Researcher: The target is a ketosteroid isomerase-like protein from Actinomycetes.

Target sequence: MIAPGNIATKTMTHGEAMVRRYYECVDNNDVEGLVALFQPDAVYRRPGYPAMVGHAEMAAFYRGGRKFSGGAHAFTAVLDTGTHVAVHGEFAGTLHGGTSMTLRFADFFEVGADGLFSRRDTYYFAPLG

Starting minibinder: SDEAIDFLLEELSDQKQYARSVFIKILNSPKIDEEEKKEAVEEFSELFENIDEIIEILRRIKS

This is the structural model for those sequences.
């Protein structure tokens, strides 16, 4: 008789677990936890901006560049091919002045052979200006 | 300037191509069921339309 696995763990892949941990770190302002998910030379891109490479550049952005005092990510899709994870969702955030806003986003993560992110590209559905 | 717009067009084109390559991997993945693929087409197709709209706007500004 073969007992089934733990139903509470569902069928979440490594890539999906890493991505959900990433957004958890962002939402909790856990910058050290966030960069630890990435390879030391990982590439982080946003449309219209120079790429950020490595932990120091990513950490500086999250410590000095974020305009949100808090927020939460919600997902409508998290799709893992084994090497890439695509995410579609909404971010509901609060600006430092207290104003609330919602952004639709799509993110693509590349997972390296060591199980850490080698690349993350983010895309917005709203106009940039 | 036209040079600045050309640079942005190149950046957007590269990022669109990368996003498309990942999306094709999703559609061909045996690890993603057909219902998830159908939902992905609906949700991510708008991404490519939004990028194309921005590219078109930039081309109009250049001309």
């Amino acid at each position: 008789m073969i007992a089934p696995g733990n139903i509470a763990t569902k069928t979440m892949t490594h890539g999906e677990a890493m991505v959900r941990r990433y957004y958890e770190c962002v939402d909790n302002n856990d910058v050290e936890g966030l960069v630890a998910l990435f390879q030391p030379d990982a590439v982080y891109r946003r449309p219209g901006y120079p790429a950020m490479v490595g932990h120091a550049e990513m950490a500086a952005f999250y410590r000095g560049g974020r305009k949100f005092s808090g927020g939460a990510h919600a997902f409508t899709a998290v799709l893992d091919t084994g090497t890439h994870v695509a995410v579609h969702g909404e971010f509901a955030g609060t600006l430092h002045g207290g104003t609330s806003m919602t952004l639709r986003f799509a993110d693509f993560f590349e997972v390296g052979a060591d199980g850490l992110f080698s690349r993350r590209d983010t895309y917005y559905f709203a106009p940039l200006g | 300037s036209d040079e600045a717009i050309d640079f942005l067009l190149e950046e957007l084109s590269d990022q669109k191509q990368y996003a498309r390559s990942v999306f094709i991997k999703i559609l061909n993945s045996p690890k993603i069921d057909e219902e998830e693929k159908k939902e992905a087409v609906e949700e991510f197709s708008e991404l490519f339309e939004n990028i194309d709209e921005i590219i078109e706007i930039l081309r109009r500004i250049k001309s």

Modeller: None of these binders has been made or assayed, so every structure and outcome is a prediction.

Researcher: What does Ser29Tyr do in the binder's loop?

Modeller: The modelled interaction is essentially unchanged. Tyrosine rests against the target's Thr81 just as serine does, so the ring finds no new partner. The starting design remains the reference.

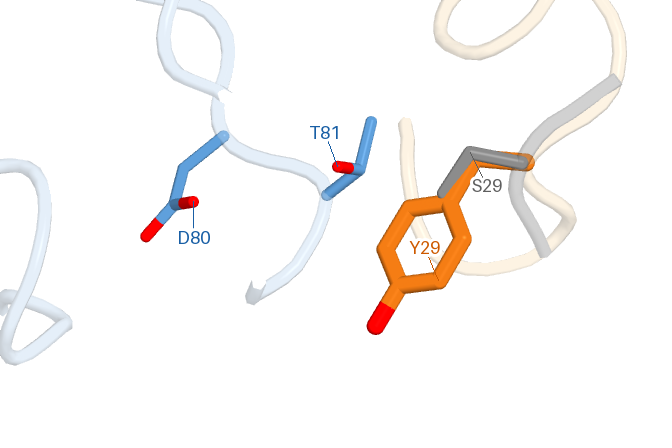
Ser29Tyr beside the target's Asp80 and Thr81, with the old side chain gray, the new one orange and target residues blue. In every panel, a dashed line is a polar contact in that particular model; some don't hold up in repeat predictions, and the text doesn't count them.

Researcher: And Tyr18Asp, in the first helix?

Modeller: It underperforms in silico and is dropped. Tyr18 lies against the target's Arg119 and Asp121 and hydrogen-bonds to Glu110. The variant cannot be placed reliably, so its contacts are unknown, but a short, negative side chain probably suits those acidic neighbours poorly.

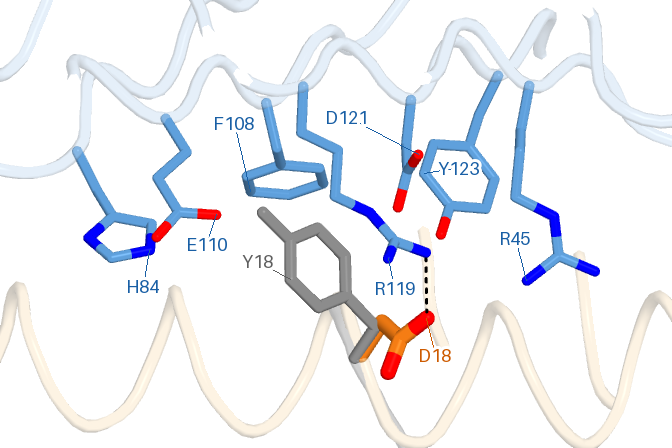
Tyr18Asp with target residues including Glu110, Arg119 and Asp121.

Researcher: What about Glu43Val, in the second helix?

Modeller: The modelled interface improves, making this the reference. Both side chains touch the target's His88, so the contacts don't explain the gain. A compact, uncharged residue may be easier to bury there.

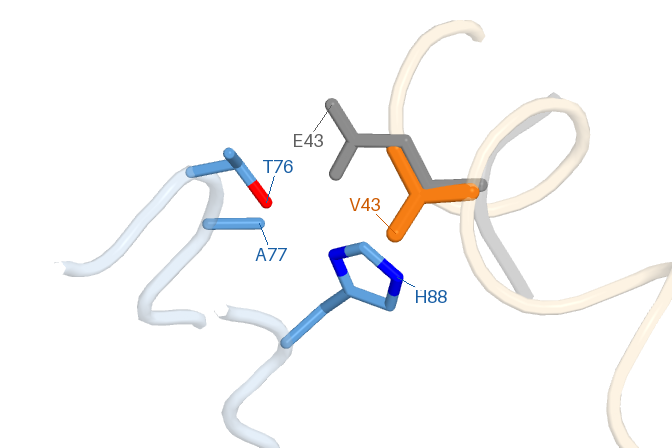
Glu43Val near the target's Thr76, Ala77 and His88.

Researcher: How does Leu47Phe fare, a turn further along?

Modeller: The modelled interaction gets stronger, and this becomes the reference. Phenylalanine keeps leucine's contacts with the target's Ala106, Phe108 and Tyr123, though not Phe125 in this model. A flat ring plausibly fits that aromatic patch better. The binder's Gln15 also moves its hydrogen bond from the target's Tyr123 to the backbone of Thr122.

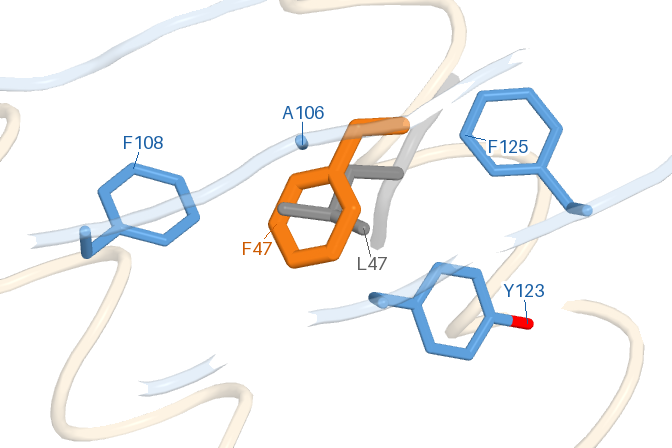
Leu47Phe among the target's Ala106, Phe108, Tyr123 and Phe125.

Researcher: Suppose we take Val43Leu/Ile51Lys together?

Modeller: The modelled interface deteriorates sharply, so neither is kept. Leu43 still meets the target's His88, but Lys51 loses isoleucine's contact with the target's Tyr123 and finds no stable replacement. The binder shifts, and its Gln15 lets go of the target's Pro47 and Thr122. This design alone cannot separate the two substitutions.

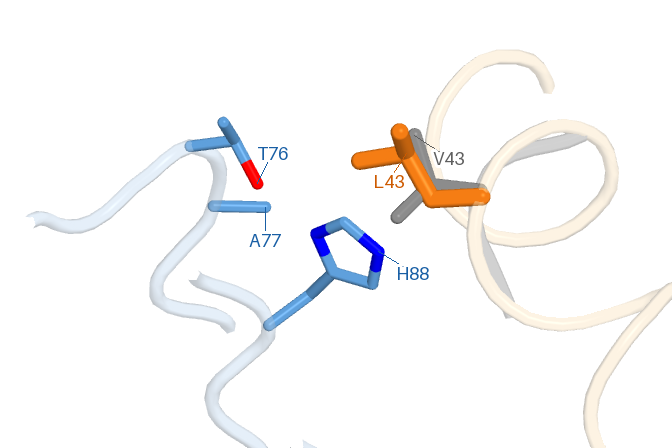
The Val43Leu substitution near the target's Thr76, Ala77 and His88.

Researcher: What happens with Ala19Met, in the first helix?

Modeller: The modelled interaction gets weaker, so alanine stays. Ala19 sits against the target's Phe108, and methionine additionally reaches Tyr123. However, the binder's Gln15 stops resting on Tyr123 and its Tyr18 leaves Phe108, suggesting that the longer side chain crowds its neighbours.

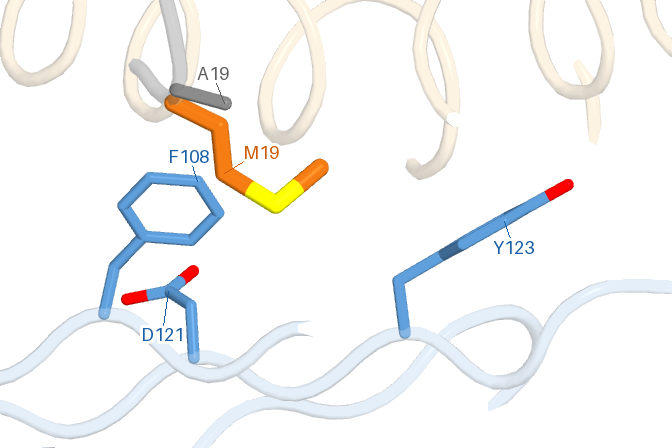
Ala19Met with the target's Phe108, Asp121 and Tyr123.

Researcher: And Phe44Leu, in the second helix?

Modeller: It underperforms badly in silico and is discarded. Phe44 spans the target's Leu79, Ala86, Val87, His88 and Phe108, whereas leucine only grazes Leu79 and Ala86. Being hydrophobic seems insufficient without the breadth to cover these strands.

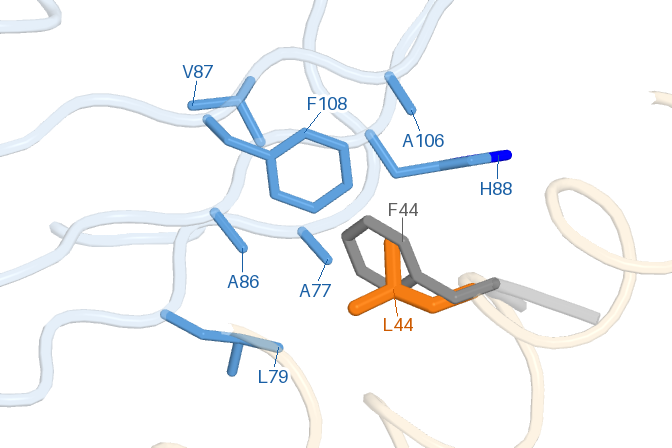
Phe44Leu with target residues including Leu79, Ala86, His88 and Phe108.

Researcher: What does Gln15Pro do in the first helix?

Modeller: The modelled interaction gets much weaker, so glutamine stays. Gln15 nestles against the target's Pro47 and Tyr123 and hydrogen-bonds to the Thr122 backbone. Proline holds none of these and may distort the helix. The binder shifts, and its Glu11 loses a salt bridge to the target's Arg45.

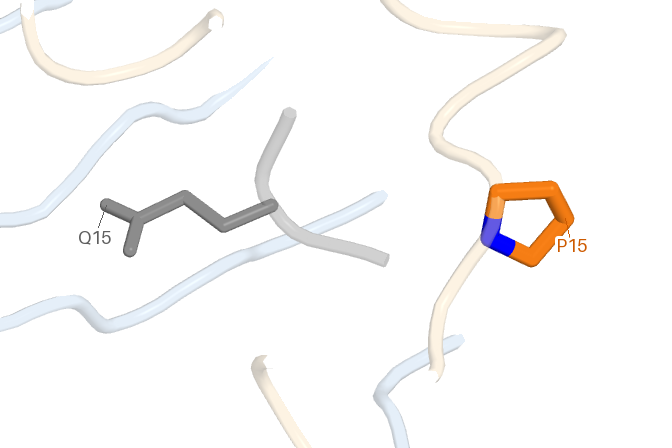
Gln15Pro with the old binder laid onto the new pose, and no target residue close enough to be drawn.

Researcher: How about Val43Leu alone?

Modeller: The modelled interface holds level, and the reference keeps valine. Leucine retains the contacts with the target's Thr76 and His88, adding a backbone hydrogen bond to His88 without evident benefit. That points to Ile51Lys as the likely problem in the earlier pair.

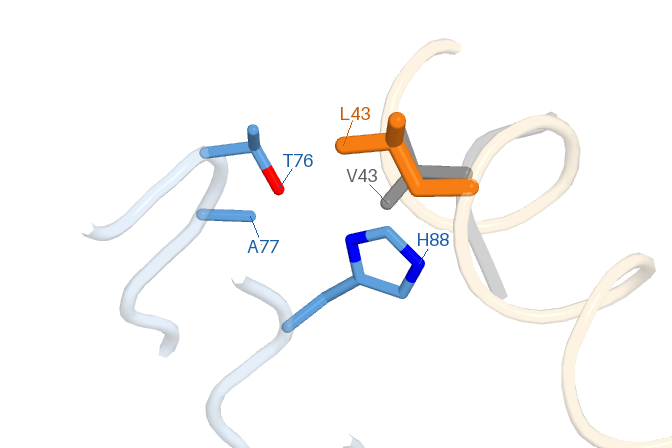
Val43Leu beside the target's Thr76, Ala77 and His88.

Researcher: And Asn50His, further along that helix?

Modeller: This design outperforms the reference in silico and replaces it. Histidine preserves asparagine's hydrogen bond to the target's Tyr123 and its contact with Phe125, while also reaching Leu128. The ring probably helps by covering more surface without giving up the polar interaction.

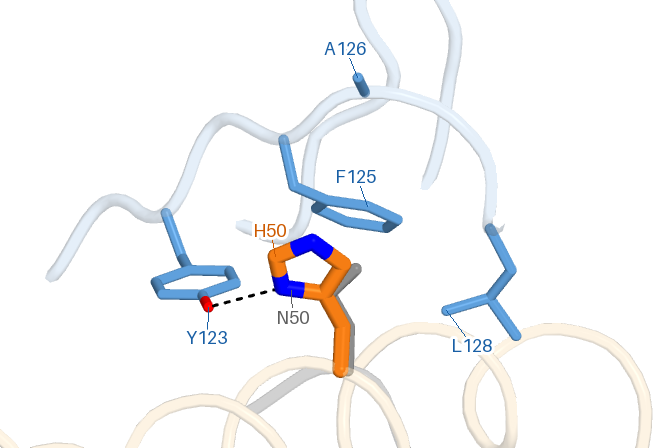
Asn50His with the target's Tyr123, Phe125, Ala126 and Leu128.

Researcher: What comes of Ile51Trp next door?

Modeller: The modelled interface deteriorates greatly, and isoleucine is retained. Tryptophan keeps the contact with the target's Tyr123 and extends to Pro47. But the binder's His50 loses its hydrogen bond to Tyr123, and its Asp14 loses a salt bridge to the target's Arg45. The bulky ring may disturb the surrounding fit.

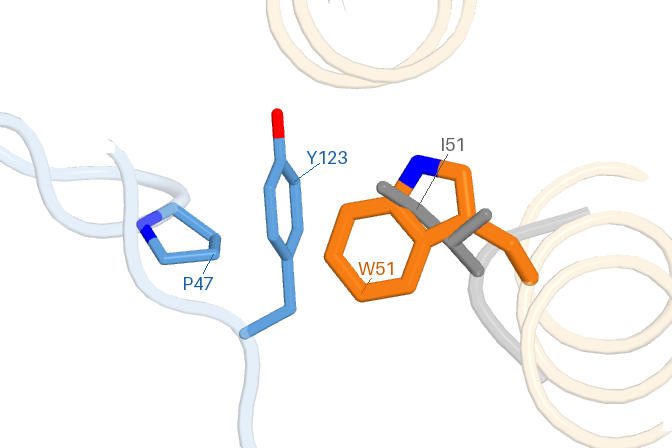
Ile51Trp near the target's Pro47 and Tyr123.

Researcher: What about Val43Phe?

Modeller: It underperforms heavily in silico, so valine stays. The ring leaves the target's Thr76 and spreads over Ala86, Val87, His88, Ala106 and Phe108. The binder's Phe44 already uses that surface and now loses the target's Leu79 and Val87, so the rings appear to compete.

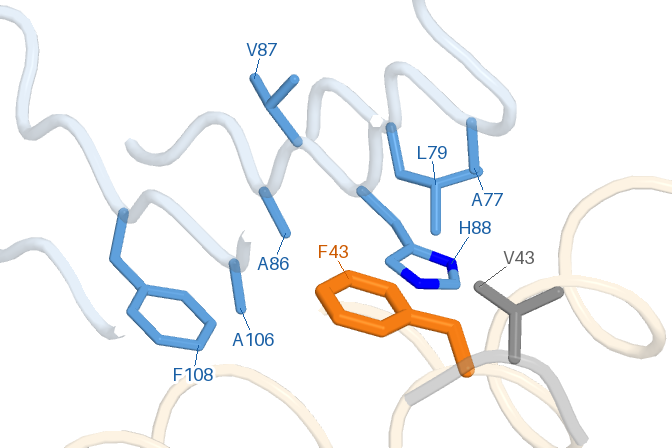
Val43Phe with target residues including Ala86, Val87, His88 and Phe108.

Researcher: How does Tyr18Phe compare?

Modeller: The modelled interaction hardly moves, and the reference stands. Phenylalanine keeps the contacts with the target's Phe108, Arg119 and Asp121 and adds His84. Tyr18 no longer hydrogen-bonds to the target's Glu110 in this reference anyway. Considering the aspartate result, the ring seems to matter more than the hydroxyl.

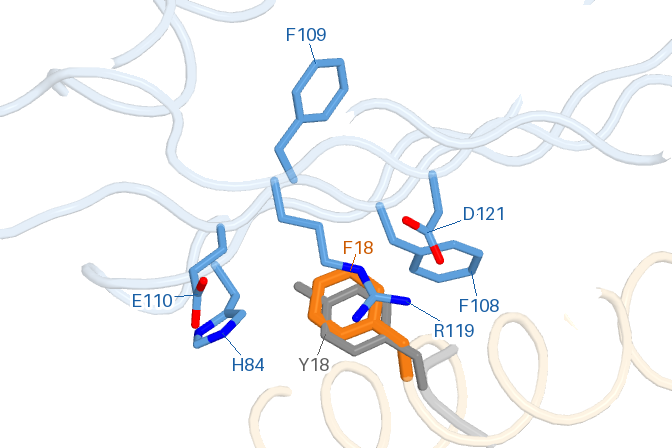
Tyr18Phe with target residues including His84, Phe108, Arg119 and Asp121.

Researcher: And Gln15Gly/Phe47Glu, one in each helix?

Modeller: The modelled interaction gets far weaker, and both are rejected. No trustworthy placement emerges, so the new contacts are uncertain. Glycine removes the side chain reaching the target's Thr122 and Tyr123, while glutamate puts charge where a ring meets Phe108 and Phe125. Either could be responsible.

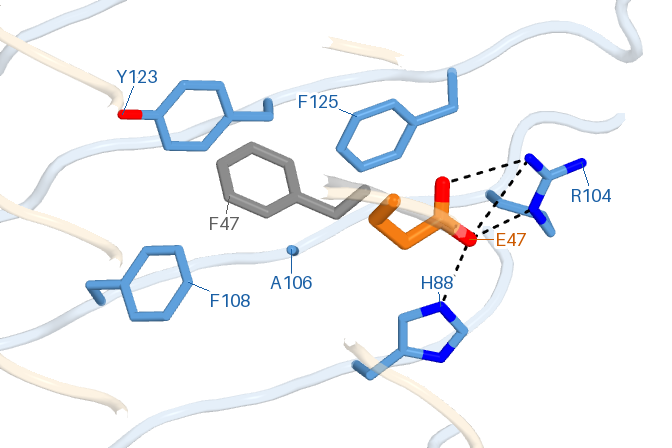
The Phe47Glu substitution with target residues including Ala106, Phe108, Tyr123 and Phe125.

Researcher: What does Glu49Asp do in the second helix?

Modeller: It performs about like the reference in silico and isn't adopted. Both side chains merely brush the target's Leu128, so this position appears peripheral. A new salt bridge between the binder's Glu36 and the target's Lys10 brings no clear gain.

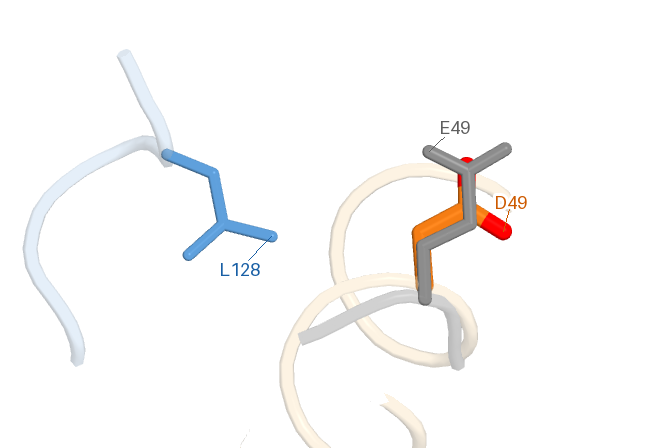
Glu49Asp near the target's Leu128.

Researcher: What happens with Glu11Gln/Val43Ala?

Modeller: The modelled interface improves, and the pair enters the reference. In the first helix, Gln11 trades glutamate's salt bridge with the target's Arg45 for contact with Pro47 and hydrogen bonds to the Gly48 and Tyr49 backbone. Its amide can donate hydrogen bonds, which a carboxylate cannot. Ala43 gives up the target's Thr76 but keeps the contact and backbone hydrogen bond with His88. Neither substitution appears alone, so the credit cannot be divided.

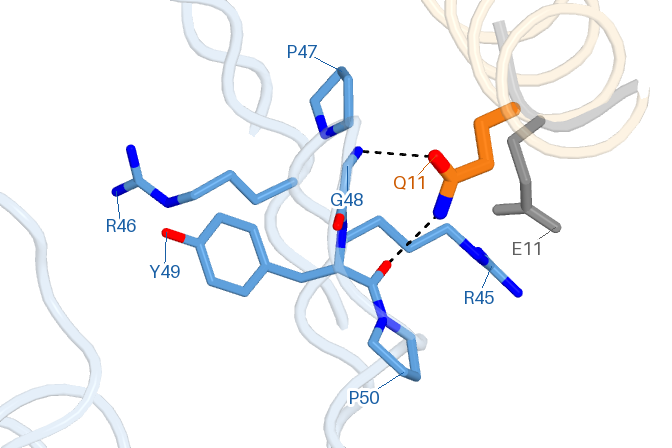
The Glu11Gln substitution beside the target's Arg45 and its loop from Arg46 to Pro50.

Researcher: And Phe47Tyr?

Modeller: The modelled interaction gets weaker, so phenylalanine stays. Both rings touch the target's Ala106, Phe108, Tyr123 and Phe125, although the binder's Glu46 stops leaning on the target's Arg104. The contacts explain little, but burying a hydroxyl in this nonpolar patch may be costly.

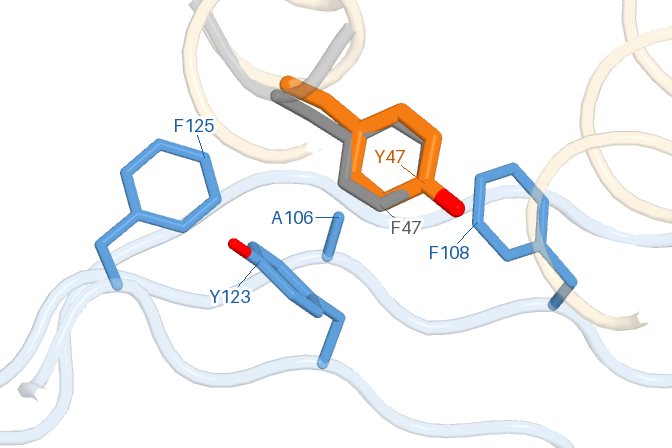
Phe47Tyr among the target's Ala106, Phe108, Tyr123 and Phe125.

Researcher: Which design is best overall?

Modeller: The one carrying Glu11Gln/Glu43Ala/Leu47Phe/Asn50His. It far outperforms the start in silico, with a confidently predicted interface.

Final sequence: SDEAIDFLLEQLSDQKQYARSVFIKILNSPKIDEEEKKEAVEAFSEFFEHIDEIIEILRRIKS

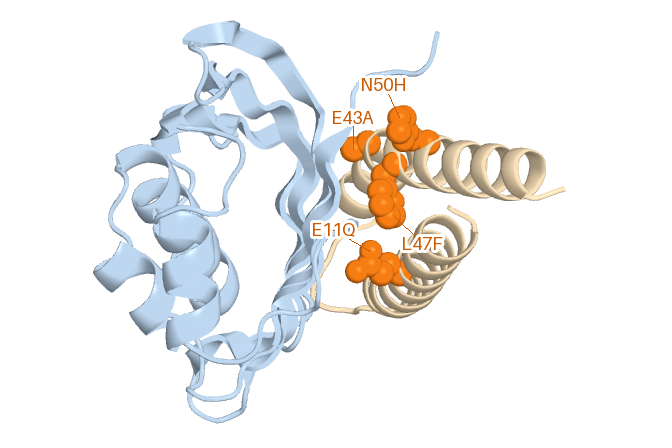
The whole final complex, with the target pale blue, the binder pale orange and the side chains that differ from the start as orange spheres.

Researcher: What does this target want from a binder?

Modeller: The predictions favor phenylalanines at binder positions 44 and 47, covering the target's strands around Ala86, His88, Phe108 and Tyr123. They also favor an aromatic ring at 18, against the target's Arg119 and Asp121. Polar side chains suit places where they can both nestle and hydrogen-bond: the binder's Gln15 at the target's Thr122, its His50 at Tyr123, and possibly its Gln11 at the Gly48 loop.

Around these, the predictions favor modest size: alanine at binder position 19, a small or medium aliphatic residue at 43, and isoleucine at 51. They disfavor extra bulk at 19, large rings at 43 and 51, proline at 15, aspartate at 18, leucine at 44, a hydroxyl at 47 and probably charge at 51. Reaching more of the target tends not to help when it displaces a well-seated neighbour.